# Substitutions in a minibinder against a Sphingomonas BLUF domain protein

The surface this binder covered lay mostly on the C-terminal part of a BLUF domain-containing protein from Sphingomonas, where a pair of helices sat beside a short strand and a loop. It mixed aromatic and aliphatic side chains with charged ones. The 68-residue minibinder faced it with a four-stranded sheet and adjoining loops.

Target sequence: MIRFDGVVMSLMSLLYISSSTMTVEDAPYEVARIAAASRAHNPTVDITGALLFTGTHFAQILEGEEEAVDALLAKLHADPRHRDLQVVQRGPIAMRRCAGWNMAYSGSSTGVASYVMRVLDAADDEARAKAAKALANLMVEFVG

Starting binder: SDEEALEIALRAAAERGIEGAEVERFAFRDPDTGRIVRVYLLRFRGRVYAVIYPEGEEPEVVELMKPR

Here is the predicted structure of the unmutated complex.
Amino acid sequence: MIRFDGVVMSLMSLLYISSSTMTVEDAPYEVARIAAASRAHNPTVDITGALLFTGTHFAQILEGEEEAVDALLAKLHADPRHRDLQVVQRGPIAMRRCAGWNMAYSGSSTGVASYVMRVLDAADDEARAKAAKALANLMVEFVG
Amino acid sequence: SDEEALEIALRAAAERGIEGAEVERFAFRDPDTGRIVRVYLLRFRGRVYAVIYPEGEEPEVVELMKPR
């Protein structure tokens, strides 16, 4: 692993996947509330990123100062609208990939969902890392 | 080619009634499959769509959440 010289040491990126606990009936309302709360809160702590919802799973990229991201992650672990939060990618970054924080996608496309499922169904750590990178790349393009 | 891919993507969008949209073009390599994935963001009548077009596959049109 090669460290990138000149990187602000506290700037990090994190990608997690979680399973929704919401019913199909409640999900559109709760997703809208999550998005609104995140748009209001995340700029106040200088967190950028993207949230994606597939009808069954959340995936989220968070970029920011390590302490701020970890504080938000702790709150996310406690949020009852999802469970089984798995951090599938984490590390320092030289620059943000997302200009702000946005809800990238909420829908039922099987093509989009497949990017999440490839991470969860990966046979080993190398396959999971590659699938996570593909998912992150898609999410960044969605909020572009 | 990049221009052929764009024409195919725009045709897929047109089949869903999305014509004359403002287009941004993006691409990334999927390290899991080794293929280029083209993503076209289409802004059309106040809505945002993406055409997801992995090399060697059919394009898929999805509606995105509108950024604020």

All structures and binding outcomes here came from computational prediction, and none was measured at the bench. Each candidate was compared with its parent, the best design up to that point.

## The sheet face and the C-terminal loop

F28Y in the binder, compared with the parent, produced far looser predicted binding. Phe28, on the first strand, had packed against the target's Asn137, Leu138 and Glu141, and with tyrosine the model found no convincing arrangement of the complex. The only addition was a hydroxyl, which suggested that this spot had no room or no hydrogen-bonding partner for one.

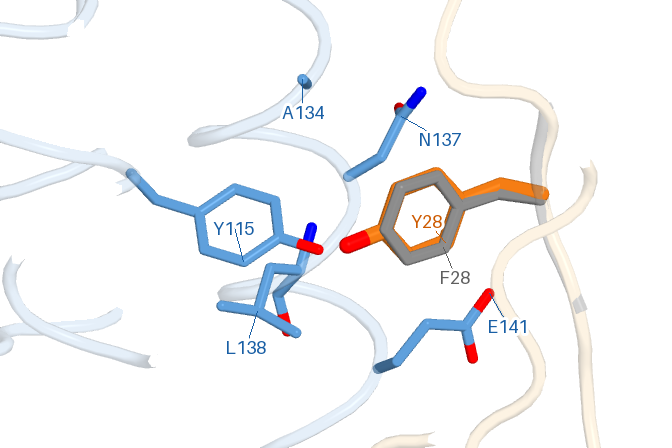
F28Y laid onto the parent's pose near target Asn137, Leu138 and Glu141, with the old side chain gray, the new one orange and target residues blue. Here and below, any dashes link polar atoms that lie close in one sampled model; the text goes by what most predictions agree on, which may be fewer bonds.

Basically, I52F pushed predicted binding sharply downward. Ile52, on the third strand, had rested against the target's Phe142, while the variant could not be placed reliably. Phenylalanine was just as hydrophobic, so its larger, flatter shape was the likelier problem.

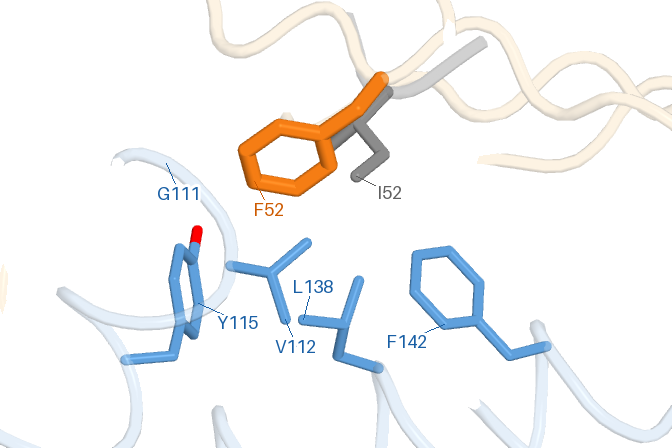
I52F beside target Val112, Tyr115, Leu138 and Phe142.

My note on F26I read: probably a much worse binder. Phe26, on the first strand, had lain against the target's Glu141, and isoleucine left the docking uncertain. A ring can cover the methylene groups of a glutamate, and a shorter, branched side chain may have failed to do so.

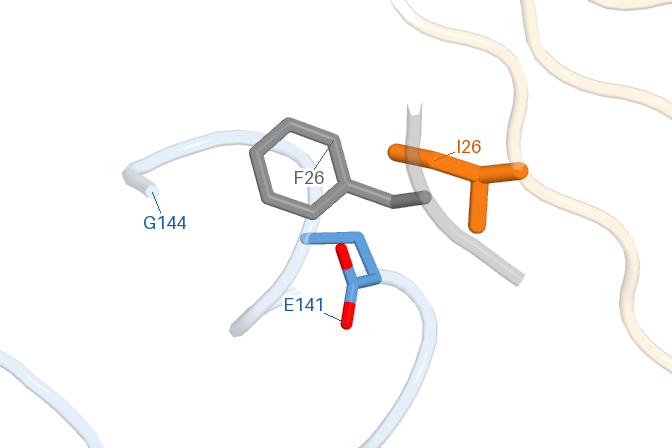
F26I beside target Glu141 and Gly144.

With M65P, the model suggested, binding would be badly compromised. Met65, in the binder's C-terminal loop, had packed along the target's Met103, Tyr105 and Ser106. No trustworthy complex emerged with proline, which both removed the long side chain and constrained the backbone. Either could have disturbed the fit.

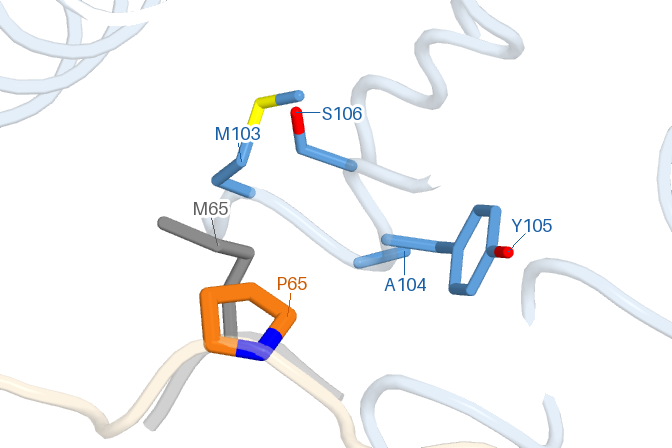
M65P laid onto the parent's pose, with target Met103, Ala104, Tyr105 and Ser106.

The predicted effect of V62I, judged against the parent, was a large reduction in binding. Val62, on the fourth strand, had touched the target's Tyr105. Isoleucine kept that contact and reached Phe142 too, while the binder's Pro31 lost its packing on target Lys130. The extra carbon may have shifted how the sheet sat, though the contacts did not account for so large a drop.

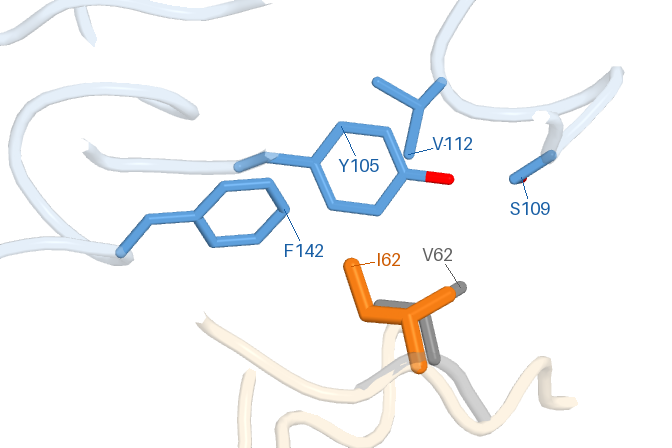
V62I among target Tyr105, Ser109, Val112 and Phe142.

## The loop after the first strand, and the third strand

For P31A, the computed verdict was a gain. Pro31, in the loop after the first strand, had packed on the target's Lys130, Lys133 and Ala134, and alanine kept only Lys130. Less contact would not by itself explain an improvement, but removing the proline ring may have let the loop settle more comfortably against the helix.

P31A was carried forward. In this new parent, the binder's Phe28 and Asp30 both touched target Ala134, and Met65 made a backbone hydrogen bond with target Ala104.

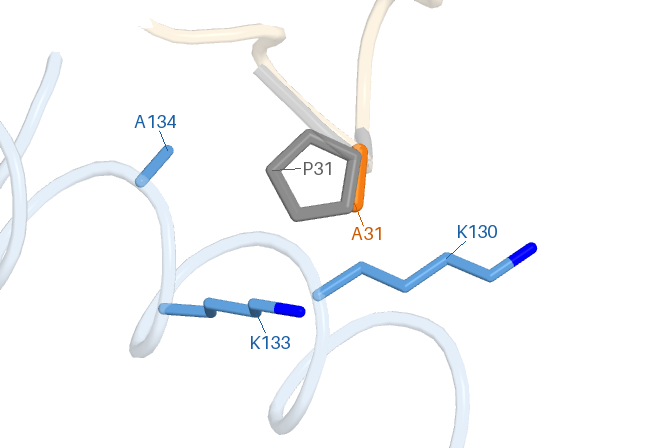
P31A next to target Lys130, Lys133 and Ala134.

I52F, now on the Ala31 parent, produced much looser predicted binding. This time there was a pose to inspect: the ring gave up isoleucine's contact with target Phe142 and met Gly111, Tyr115 and Leu138 instead. The binder's Asp30 gained a hydrogen bond to Tyr115 and its Asp32 gained packing on Arg118, but Met65 lost its backbone bond to Ala104. I read this as a bulky residue rearranging the interface, with the new contacts failing to compensate.

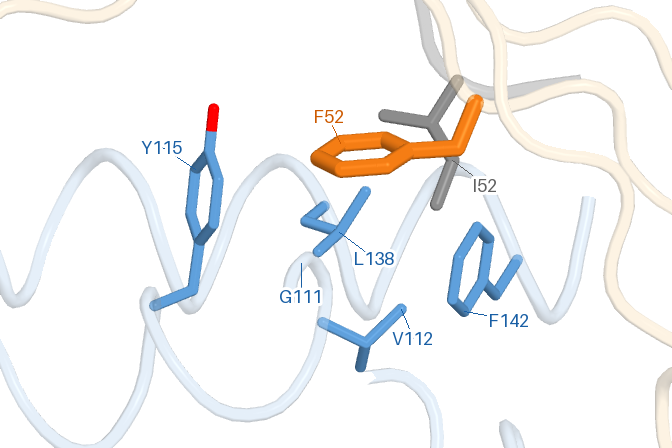
I52F among target Gly111, Val112, Tyr115, Leu138 and Phe142.

## The C-terminal loop against the target's strand and loop

M65T drove modelled binding a long way downward. Methionine had provided packing on the target's Met103, Tyr105 and Ser106, along with the backbone bond to Ala104. Threonine held no consistent contact, and the binder docked differently. A short, polar side chain was presumably a poor cover for this largely hydrophobic patch.

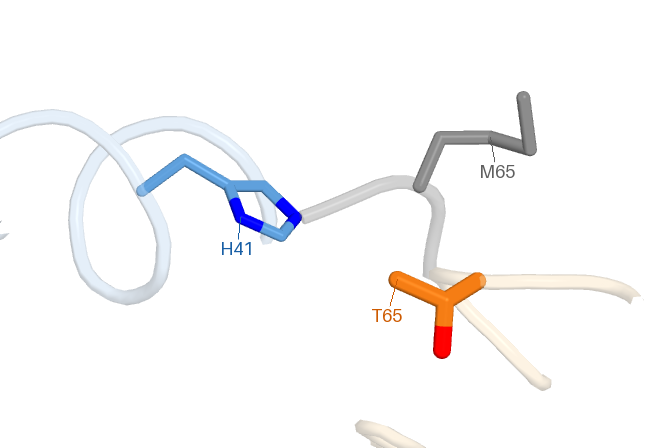
M65T with the old binder laid onto the new pose, near target His41.

M65I went down as probably a neutral change for binding, and the parent was retained. Isoleucine still packed on target Met103 but lost methionine's other contacts, including the backbone bond, and the binder's Pro67 came away from target Asn102. That bond therefore seemed dispensable. Since isoleucine and threonine both branch at the beta carbon, their different outcomes pointed to a need for enough hydrophobic bulk against Met103.

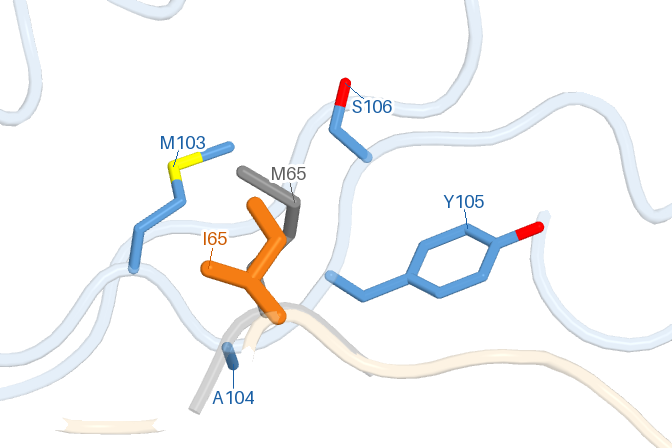
M65I alongside target Met103, Ala104, Tyr105 and Ser106.

## The first strand against the target's helices

With D30G, binding was expected to be severely compromised. Asp30, at the end of the first strand, had formed a salt bridge with the target's Arg118 and packed on Ala134. The glycine variant had no dependable pose. It removed the charge and the packing while loosening the backbone, so the loss could not be pinned on the salt bridge alone.

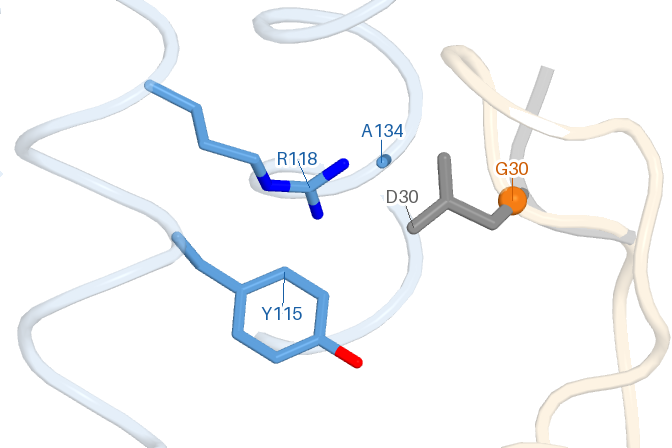
D30G laid onto the parent's pose, with target Tyr115, Arg118 and Ala134.

The effect of F26I on the Ala31 parent was a steep reduction in predicted binding. As before, replacing the ring that lay on target Glu141 left the model unable to settle on a complex. The same result in both backgrounds suggested that this modest-looking contact, or the ring's support of the binder's own sheet, mattered considerably.

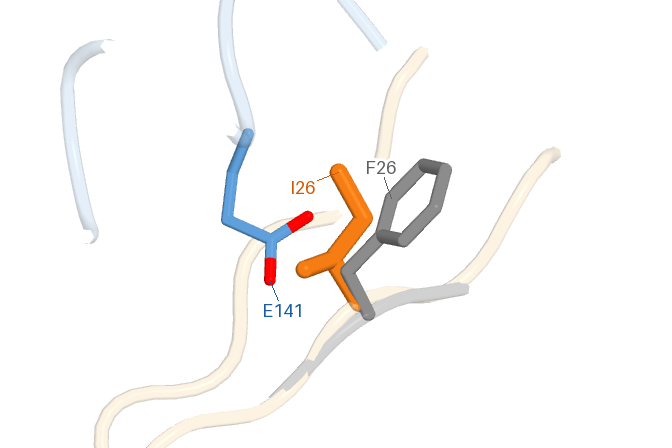
F26I laid onto the parent's pose beside target Glu141.

On F28M, the model's verdict was a heavy loss. Phenylalanine had sat against the target's Ala134, Asn137, Leu138 and Glu141. Methionine turned up against target Ala32, Ala35 and Met103, with the binder in another pose. A flexible hydrophobic chain apparently could not stand in for the flat ring on the original helix.

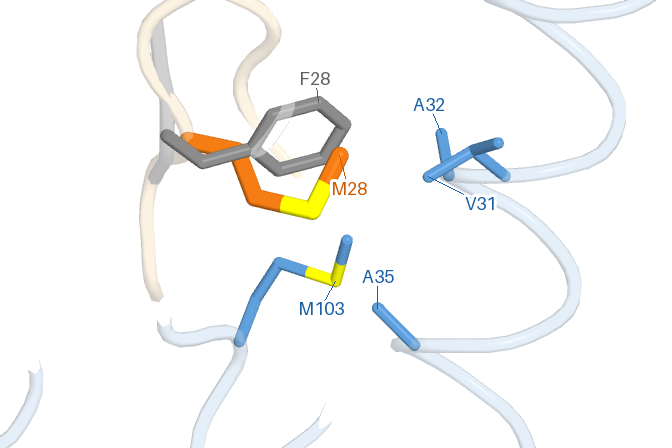
F28M with the old binder laid onto the new pose, near target Val31, Ala32, Ala35 and Met103.

## Around the target's C-terminus

K66E gave looser predicted binding than the parent. Lys66, in the binder's C-terminal loop, had hydrogen-bonded to the backbone of target Val143. Glutamate made no lasting contact, and the pose changed. It could not donate a hydrogen bond as lysine had, and its negative charge may have been unwelcome near the target's terminal carboxylate.

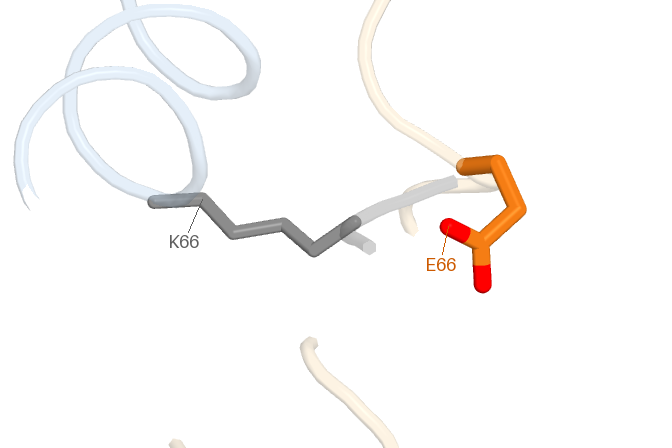
K66E with the old binder laid onto the new pose, and no target residue close enough to draw.

L41M moved computed binding downward. Leu41, on the second strand, had only grazed the target's Glu141, Phe142 and Gly144, whereas methionine packed properly on Phe142. However, the binder's Met65 lost its backbone bond to Ala104, and its Arg68 came close to the like-charged target Arg39. Neither clearly explained the drop: M65I had lost that bond without a predicted penalty, and the same charge pairing appeared in other models of this binder.

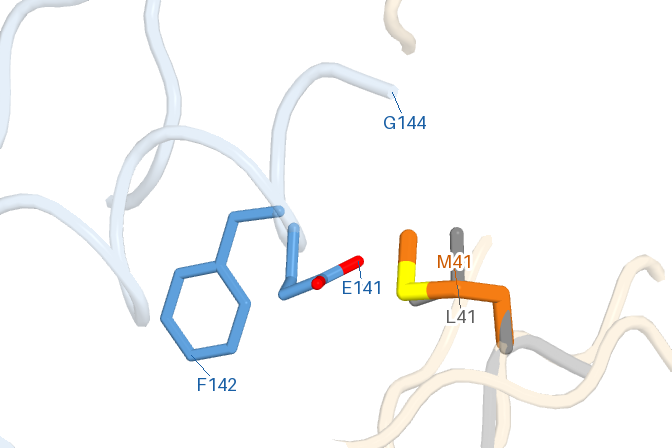
L41M beside target Glu141, Phe142 and Gly144.

## The helix-facing strands and loop

I marked F28L as probably a far weaker binder. Leucine abandoned the phenylalanine's site around target Asn137, Leu138 and Glu141, and in a different pose it met target Val31, Ala32, Ala35 and Met103. Taken with tyrosine and methionine, this implied that position 28 needed a flat ring with no polar tip, and that hydrophobicity alone was insufficient.

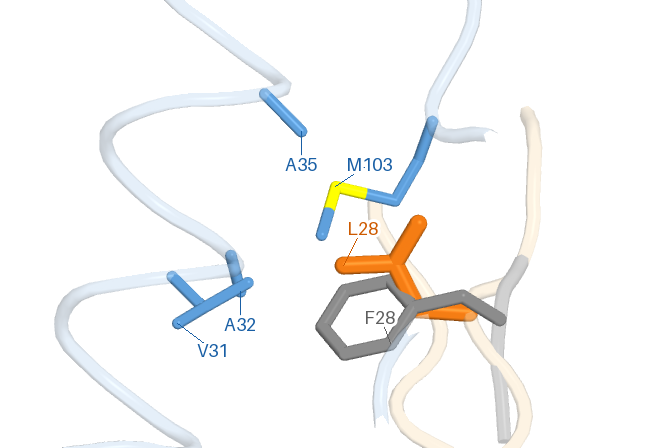
F28L with the old binder laid onto the new pose, near target Val31, Ala32, Ala35 and Met103.

If R29Q were made, binding would be greatly compromised, according to the prediction. Arg29, on the first strand, had only brushed the target's Asn137, yet glutamine yielded no credible docking. The interface contacts did not explain this. The arginine may have helped organize the binder's own strand and loop.

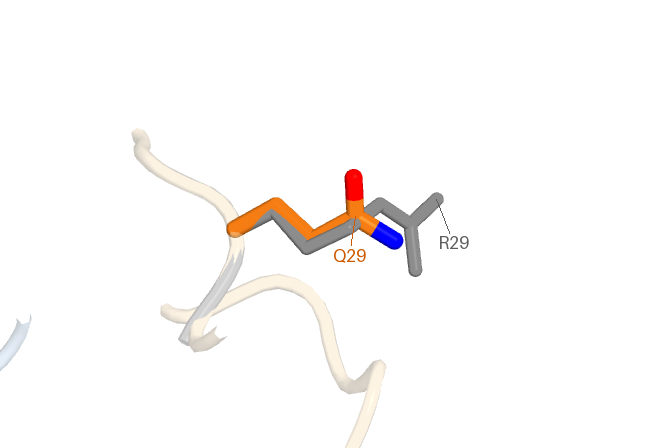
R29Q laid onto the parent's pose, with no target residue close enough to draw.

Against the parent, I52M amounted to a large reduction in modelled binding. Isoleucine's packing on target Phe142 gave way to a complex that the model could not place with confidence. Methionine and phenylalanine both reach farther and lack a beta branch, so the site seemed to suit a compact residue that also favors a strand.

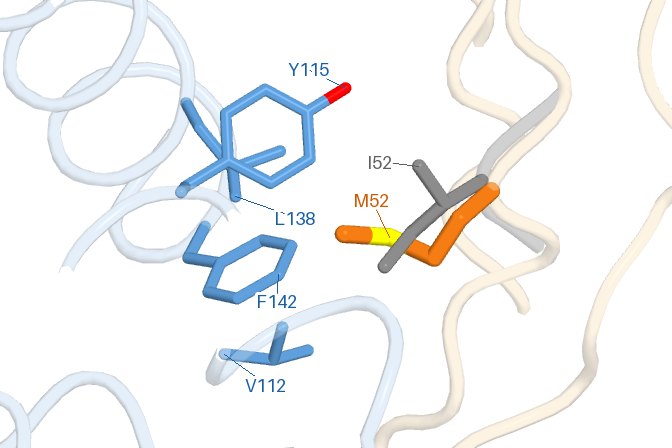
I52M laid onto the parent's pose, with target Val112, Tyr115, Leu138 and Phe142.

For D32F, the predicted verdict was a gain. Asp32, in the loop after the first strand, had made a salt bridge with the target's Arg118 and packed on Lys130 and Ala131. Phenylalanine gave up the bridge but packed on Arg118, retained Lys130 and Ala131, and reached Ala127. Elsewhere, the binder's Pro67 lost contact with target Asn102.

The ring plausibly covered the alanines and the aliphatic stems of arginine and lysine better than a carboxylate had, while the binder's Asp30 still paired with Arg118. D32F was carried forward.

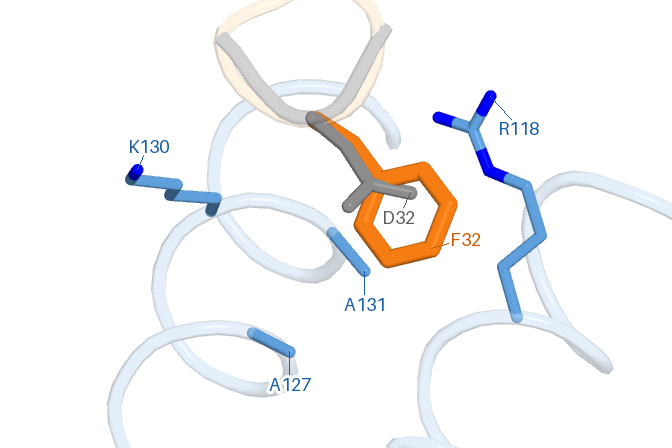
D32F among target Arg118, Ala127, Lys130 and Ala131.

## What this surface asked of a binder

The best design overall was P31A + D32F. It was predicted to bind far better than the starting design, with a confidently modelled interface.

Final binder: SDEEALEIALRAAAERGIEGAEVERFAFRDAFTGRIVRVYLLRFRGRVYAVIYPEGEEPEVVELMKPR

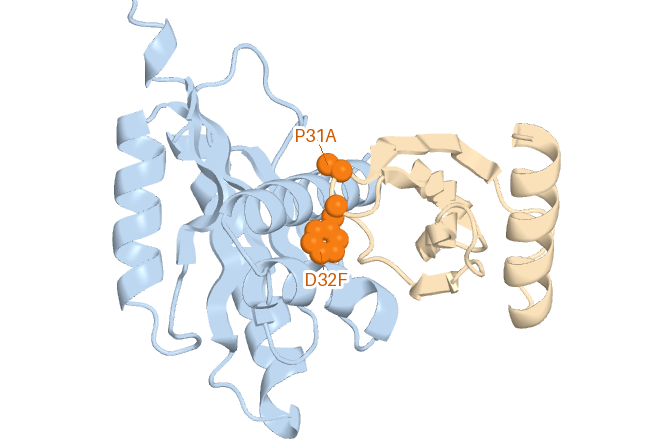
The whole final complex, with the target pale blue, the binder pale orange and the side chains at the P31A + D32F sites shown as orange spheres.

The predictions favored phenylalanine at binder positions 26 and 28, lying on the target helix around Leu138 and Glu141. They favored compact, branched residues in the sheet, with Ile52 on target Phe142 and Val62 on Tyr105. Position 65 did best with a sizeable hydrophobic side chain, methionine or isoleucine, against target Met103. The binder's Val39, Ala50 and Leu64 added packing, and Glu60 hydrogen-bonded to target Ser109, but none of these was varied.

Near target Arg118 and Lys130, the preferred combination was an aspartate at binder position 30 for the salt bridge, a small alanine at 31 and an aromatic ring at 32. The predictions also favored keeping the binder's Arg29, Leu41 and Lys66. They argued against extra bulk at 52 or 62, isoleucine at 26, a hydroxyl or an aliphatic replacement at 28, glycine at 30, proline or threonine at 65, and charge reversal at 66.